Shaping a minibinder against a Rothia gamma-glutamylcyclotransferase

A phenylalanine stands on a loop of our target, gamma-glutamylcyclotransferase from Rothia. An 88-residue minibinder curls a loop against that ring and lays its strands across a nearby helix. Every structure and binding effect here is a computational prediction, and none is measured.

The target sequence: MGGSNHFLLAGKDERQEPATLEGAVLVDNGRFPYLLDSPEVLGTLDDVGAVRGALVHVDGTDWERVSAVLDELEGCSTEHPVDNRNLYNRLQREVTTASGKRELAWVYIPPVARQAELAELYPMIKSGDWMDRA

The starting binder, our first running best: MIGLTKREVEEAMKIFGAKGVAIIPWSDDEVVVIVRAPESTDPEDVKRAFEELARKHGAYVDDVYLFGPAEDRPFPSMNPNVLVVEAQ

Backbone model:
């Protein structure tokens, strides 16, 4: 697994596993999803479930390089990972693995200032899962 | 910047059965490549193929990152400087 709605954790191994992020929604821009979790957006919804994605374990010795590459991919300033001028911010969120383990992972999320517009422009993925977006 | 075309990248992707590629400009003549391809894919073969393409355009590949299985989780880049190509 790679790309969008991936959660990143630096550790001792390199692997991926299913995980969920509670209290967020996905919207579909036709090519990839946005994860939205601002109080303004969530407050307009009857039901807020979980986003299904992948927890990507990155070897800690590689983390600095990998995160710099992903920051460039996502248009996120490494020096200012939370900034309204970023295309995505890089933030930490708690995710839950299939075994029930909770991890604090890095996630690329649109700046809060842009989330209401994105929610207006694009349809919600009702399942919370890009792989089941029909 | 580097003049790689979508078509050239698509042809290279077919060799590996890749589902997606993101080409990231890293310096004036340097790129980093991220590929989604089957786990059996040899990263050195991927690097060699993209180095050949980059060299035709006066550039070289700094690193290749092979992300796990070729699943339908596309690269979510809005960065206009990144060339993202997804398989059909």
């Amino acid at each position: 697994m790679g790309g969008s709605n991936h959660f990143l954790l630096a550790g001792k191994d390199e692997r991926q596993e299913p995980a969920t992020l509670e209290g967020a929604v996905l919207v579909d821009n036709g090519r990839f999803p946005y994860l939205l979790d601002s109080p303004e957006v969530l407050g307009t919804l009857d039901d807020v479930g979980a986003v299904r994605g992948a927890l990507v374990h990155v070897d800690g010795t590689d983390w600095e390089r990998v995160s710099a590459v992903l920051d460039e991919l996502e248009g996120c300033s490494t020096e200012h990972p939370v900034d309204n001028r970023n295309l995505y911010n890089r933030l930490q969120r708690e995710v839950t693995t299939a075994s029930g383990k909770r991890e604090l992972a890095w996630v690329y999320i649109p700046p809060v200032a842009r989330q209401a517009e994105l929610a207006e422009l694009y349809p919600m993925i009702k399942s919370g899962d890009w792989m089941d977006r029909a | 910047m580097i003049g790689l075309t979508k078509r050239e990248v698509e042809e290279a992707m077919k060799i590996f059965g890749a589902k997606g590629v993101a080409i990231i400009p890293w310096s004036d003549d340097e790129v980093v490549v991220i590929v989604r391809a089957p786990e059996s894919t040899d990263p050195e073969d991927v690097k060699r193929a993209f180095e050949e393409l980059a060299r035709k355009h006066g550039a070289y590949v700094d690193d290749v990152y092979l992300f796990g299985p070729a699943e339908d989780r596309p690269f979510p880049s809005m960065n206009p400087n990144v060339l993202v190509v997804e398989a059909q």

Q: Binder loop residue P76 rests against target G3, F32 and E74. Is P76H likely to hurt the interaction?

A: Yes, it is predicted to hurt badly, and the starting design stays. The variant has no reliable placement on the target. Perhaps the loop, in this setting, needs proline's rigidity.

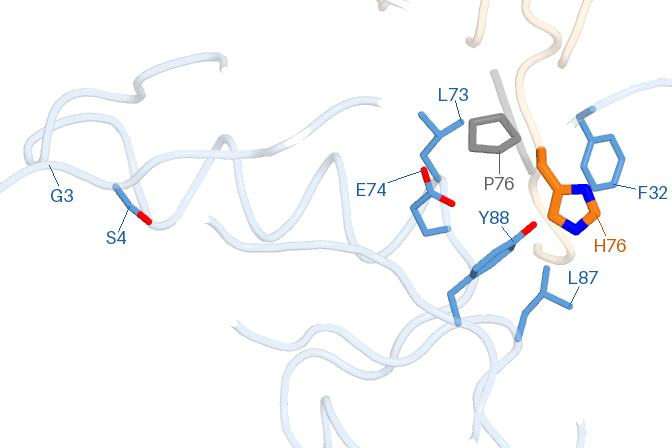
P76H near target G3, F32 and E74, with the old side chain gray, the new one orange and target residues blue. These views use one predicted model apiece and draw its polar contacts as dashes; the text follows the consensus of the predictions, so the two can differ.

Q: On the binder's third strand, Y65 hydrogen-bonds to target R65 and touches V66 and V69. Would dropping Y65I from the panel mean missing a better binder?

A: Yes, it is predicted to bind better and becomes the running best. Isoleucine gives up the hydrogen bond but keeps both valines. Binder D62 loses its salt bridge to target R65, while binder G68 gains a backbone hydrogen bond to target Q16. A compact, branched side chain probably suits both the strand and this greasy helix face.

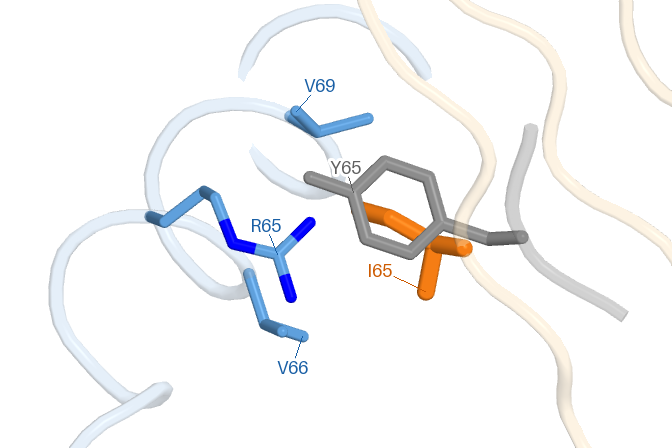
Y65I beside target R65, V66 and V69.

Q: Binder loop residue M78 lies among target F32, Y34, L87 and Y88. How is binding affected by M78E?

A: Very negatively, by prediction, so we keep methionine. No dependable pose emerges. Placing a charge among these rings may be costly unless it finds polar partners.

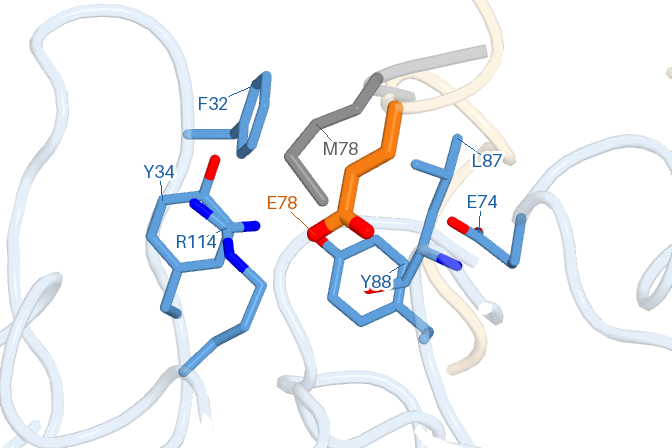
M78E laid onto the earlier design's pose, near target F32, Y34, L87 and Y88.

Q: Binder loop residue R73 touches target N5, G53 and M131, hydrogen-bonds to N5 and forms a salt bridge with D129. A colleague thinks R73Y binds more poorly than the running best. Is that true?

A: Yes, the prediction agrees, and arginine stays. Tyrosine touches target N5, H6, G53 and A54 but loses the hydrogen bond and salt bridge. The new packing apparently cannot replace them.

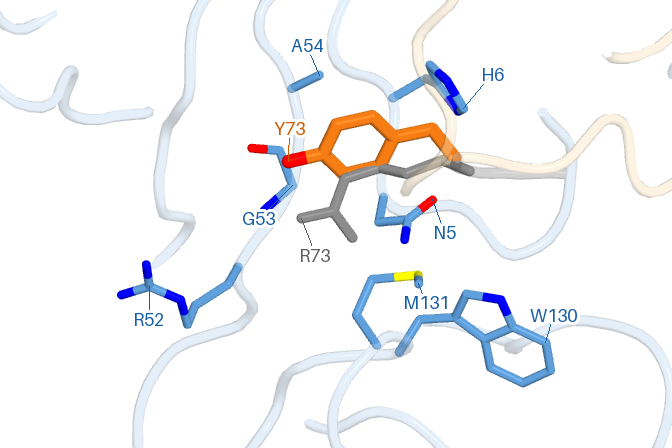
R73Y among target N5, H6, G53 and A54.

Q: On the binder's second strand, I34 meets target V69 and L73. Should we expect I34W to harm the interaction?

A: Yes, the predicted harm is large, and we set it aside. The complex cannot be modelled with confidence. Tryptophan is probably too bulky for the space between strand and helix.

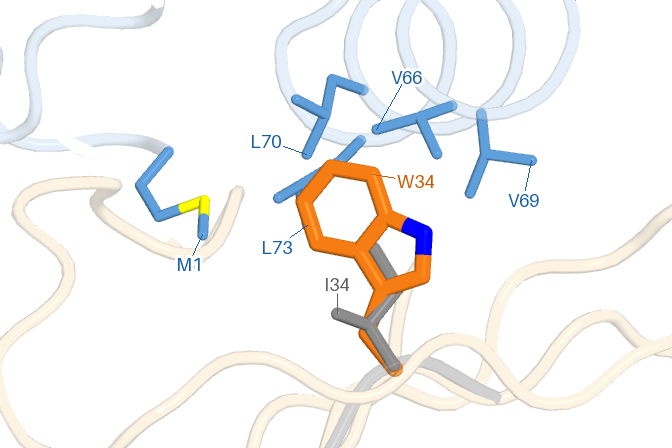
I34W overlaid on the earlier design's pose, facing target V69 and L73.

Q: Binder loop residue F75 leans on target M1. If we skip F75L, do we miss a better binder?

A: No, predicted binding declines sharply, so we keep phenylalanine. The variant finds no convincing pose. That modest contact hardly explains the loss, though the ring may also brace the binder's loop.

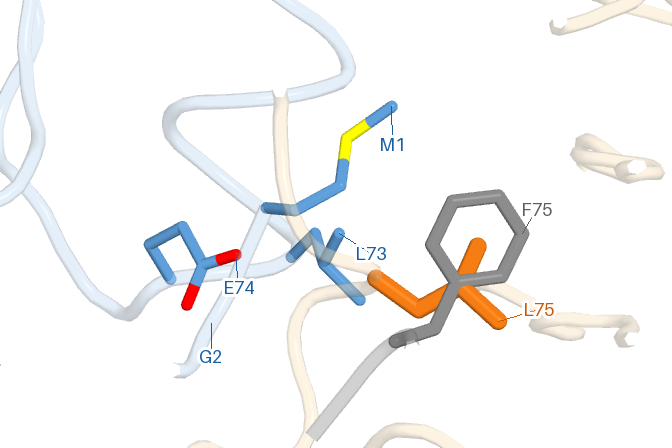
F75L placed on the earlier design's pose, near target M1 and G2.

Q: In the running best, which carries Y65I, binder P76 touches target G2, G3 and F32. What does P76H do to binding here?

A: It improves predicted binding and is carried forward. Histidine keeps F32 and leaves the glycines, which does little to explain the gain. Only Y65I separates this variant from the earlier histidine one, so that distant mutation may seat the binder in a way that accommodates the ring.

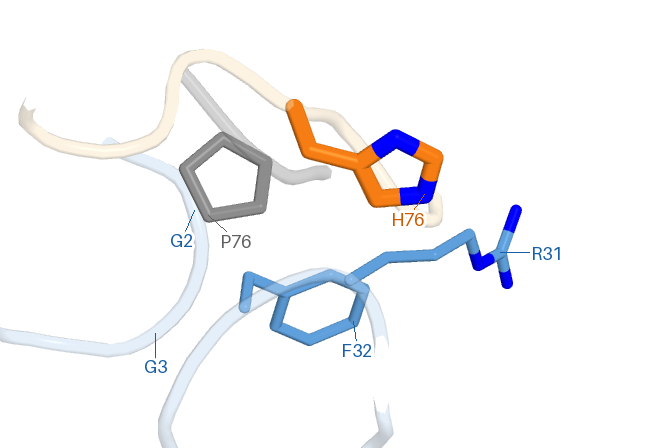
P76H beside target G2, G3 and F32.

Q: With Y65I/P76H in place, binder M78 contacts target F32, Y34 and L87. Is my colleague right that M78E weakens this running best?

A: No, it is predicted to bind more strongly and joins the running best. Glutamate packs against target F32, Y34 and Y88, hydrogen-bonds to both tyrosines and forms a salt bridge with R114. Binder E71 also gains contact with target Q16, E17 and A54. The charge now has partners, plausibly because H76, absent from the earlier attempt, lets the loop present it differently.

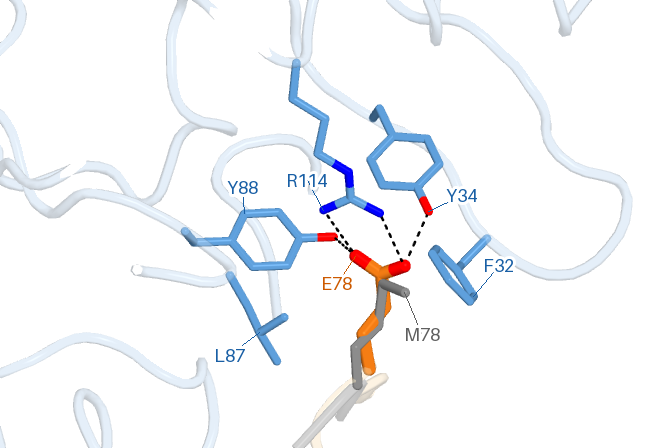
M78E among target F32, Y34, Y88 and R114.

Q: Binder loop residue S77 touches target L73 and hydrogen-bonds to its backbone. Is S77E likely to damage the interaction?

A: Yes, severely in the prediction, and serine stays. Glutamate forms a salt bridge with target R31 instead, the pose moves, and the binder's third strand loses packing against target V56, R65 and V66. The small serine seems to anchor the loop where a longer side chain cannot fit.

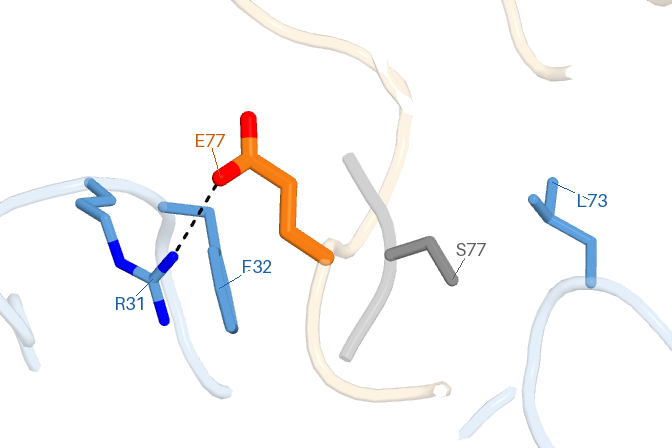
S77E with target R31, F32 and L73.

Q: Binder loop residue V82 also sits against target L73. Would leaving out V82I cost us a better binder?

A: No, its predicted binding is far poorer, so we leave it out. Isoleucine still touches target L73. Binder F67 gains target L70, and binder E71 loses target E17. These small changes do not account for so large a drop.

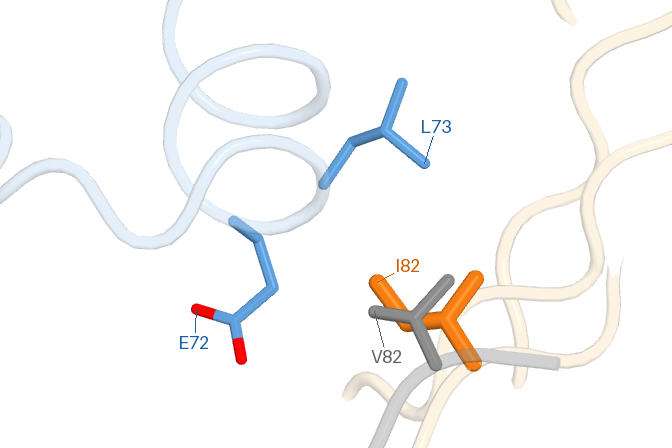
V82I next to target E72 and L73.

Q: Binder loop residue N79 hydrogen-bonds to the backbone of target E72. How does binding respond to N79F?

A: Very badly, as computed, and asparagine remains. No trustworthy pose is found. Phenylalanine cannot donate that hydrogen bond, and its bulk may crowd the end of the target helix.

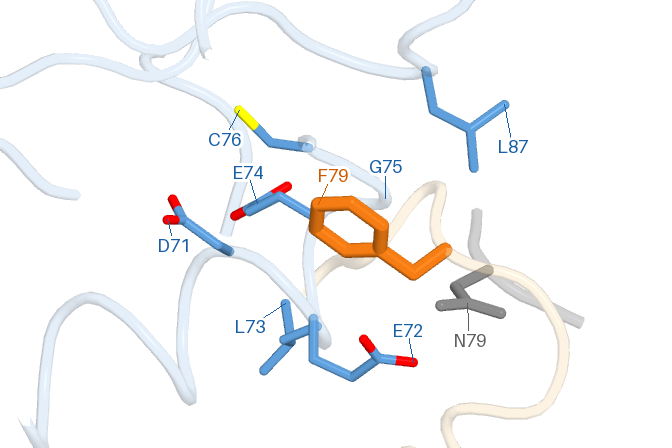
N79F superimposed on the earlier design's pose, near target E72, L73 and G75.

Q: Binder R73 now touches target N5, G53, A54 and M131, hydrogen-bonds to N5 and the R52 backbone, and pairs with D129. Does R73F bind more poorly, as a colleague suspects?

A: Yes, it is predicted to, and we retain arginine. Phenylalanine touches only target H6 and W130, while binder E71 loses target Q16, E17 and P18. As with tyrosine, a ring seems a poor substitute for a long, positively charged hydrogen-bond donor.

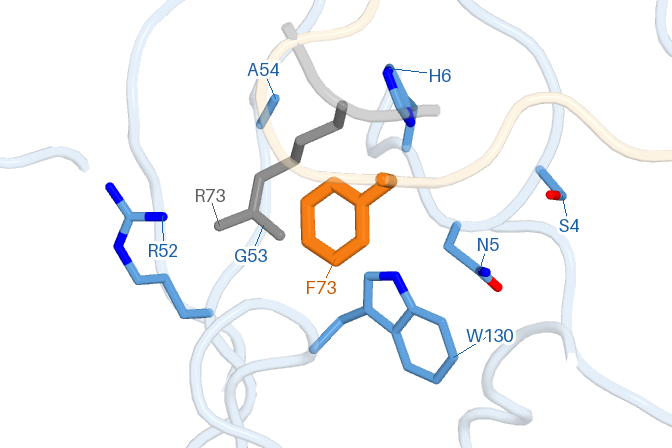
R73F near target N5, H6 and W130.

Q: Binder loop residue E71 lies along target Q16, E17, P18 and A54. Would E71F be expected to hurt the interaction?

A: Yes, the predicted loss is large, so glutamate stays. Phenylalanine touches target M1, H6 and Q16, with a backbone hydrogen bond to Q16, but abandons E17, P18 and A54. Binder R73 loses target A54 too. The ring may fit poorly where the slender glutamate lay.

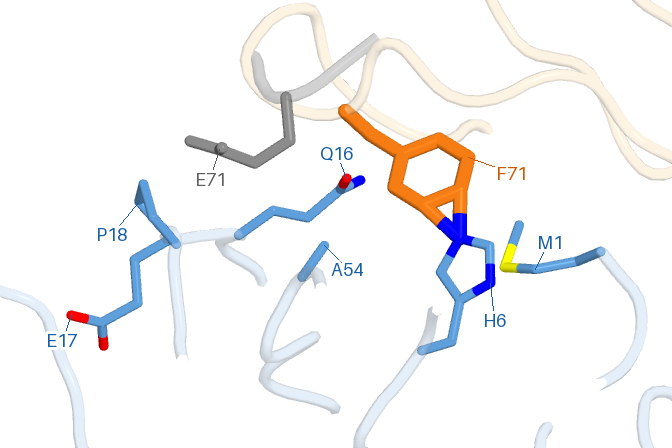
E71F with target M1, H6, Q16, E17, P18 and A54.

Q: In the running best, binder H76 touches target F32, makes a backbone-to-backbone hydrogen bond with M1 and bonds to the G2 backbone. Would discarding H76Q mean overlooking a better binder?

A: No, predicted binding declines, and histidine is kept. Glutamine retains target F32 and hydrogen-bonds to N5, while its backbone bond moves from M1 to G2. In this setting, histidine may hold the start of the target chain more favorably.

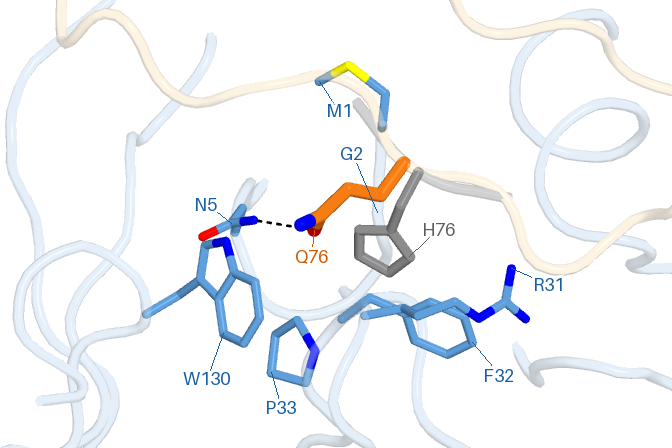
H76Q near target M1, G2, N5 and F32.

Q: Binder E78 touches target F32, hydrogen-bonds to Y34 and Y88, and pairs with R114. What is the effect of E78N on binding?

A: Strongly negative, by prediction, so we keep glutamate. Asparagine still touches target F32 and Y88 but loses the hydrogen bonds and salt bridge, although binder H76 gains a hydrogen bond to target W130. Shorter and uncharged, asparagine probably offers neither glutamate's polar network nor methionine's reach.

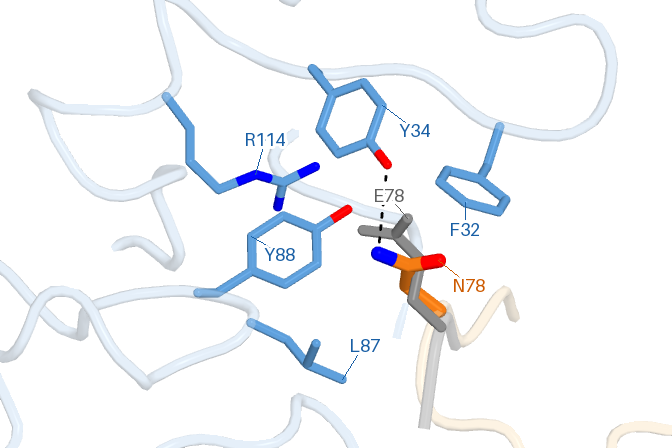
E78N facing target F32, Y34, Y88 and R114.

Q: Binder I65 covers target V66 and V69. Is it true, as my colleague thinks, that I65L falls short of the running best?

A: Yes, predicted binding is weaker, and isoleucine stays. Leucine touches the same valines, but binder P74 loses target W130 and binder E78 loses packing against target Y88. Isoleucine, which branches closer to the backbone than leucine or tyrosine, may better hold the strand and the binder's seating.

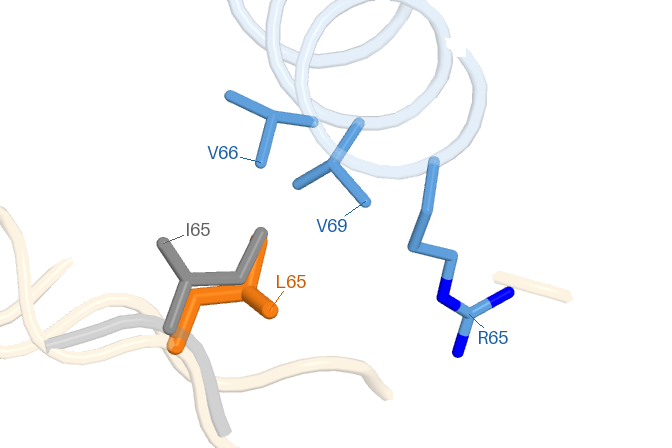
I65L against target R65, V66 and V69.

Q: On the binder's first strand, I24 contacts target E72 and L73. Is I24F likely to impair the interaction?

A: Yes, heavily in the prediction, and we pass it over. Phenylalanine adds target V69, and binder F67 gains target H6 and L70. However, binder E71, R73 and P74 lose target Q16, A54 and W130, respectively. Extra bulk at the helix may tip the loop away from its partners.

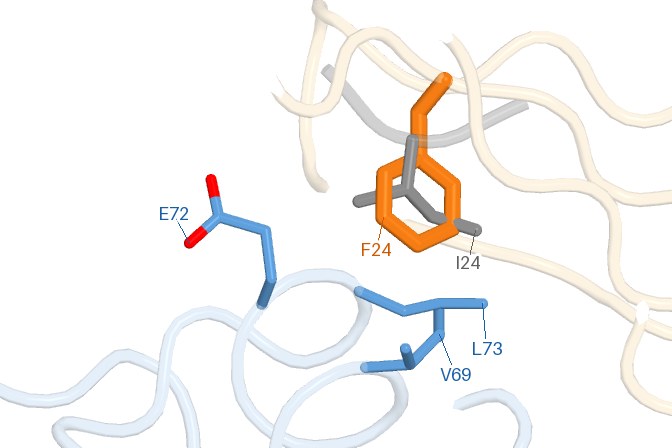
I24F beside target V69, E72 and L73.

The best design overall carries Y65I/P76H/M78E. It has a confidently modelled interface and is predicted to bind far better than the start.

Its sequence: MIGLTKREVEEAMKIFGAKGVAIIPWSDDEVVVIVRAPESTDPEDVKRAFEELARKHGAYVDDVILFGPAEDRPFHSENPNVLVVEAQ

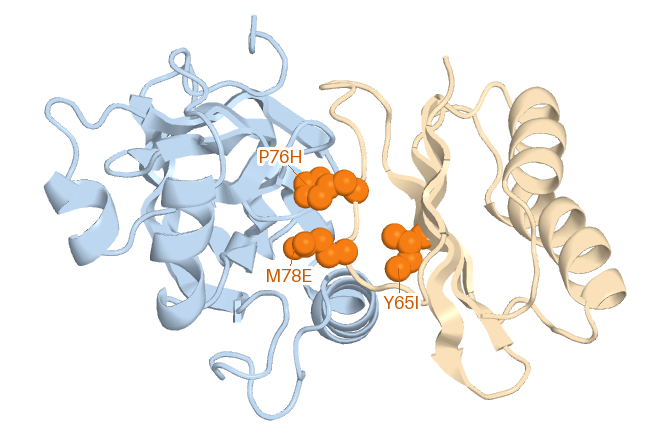
The whole final complex, with the target pale blue, the binder pale orange and the side chains that differ from the start as orange spheres.

So what does this target want? Along the helix bearing target V66, V69 and L73, the predictions favor compact, branched hydrophobic side chains: isoleucine at binder positions 24, 34 and 65, and valine at 82. Larger replacements fare worse, and even leucine at 65 falls short.

In the binder's loop, the predictions favor specific partnerships. R73 reaches target N5, R52 and D129, while E78 meets target Y34, Y88 and R114. Small polar S77 and N79 bond to the target backbone at L73 and E72. F75 and H76 hold the start of the target chain, with H76 also against target F32, and E71 lies along target Q16 to P18.

Avoid aromatic rings at binder positions 24, 34, 71, 73 and 79, a long acidic side chain at 77, leucine at 75 and a short neutral amide at 78. Context matters too: H76 is favored only once I65 is present, and E78 only once H76 joins it.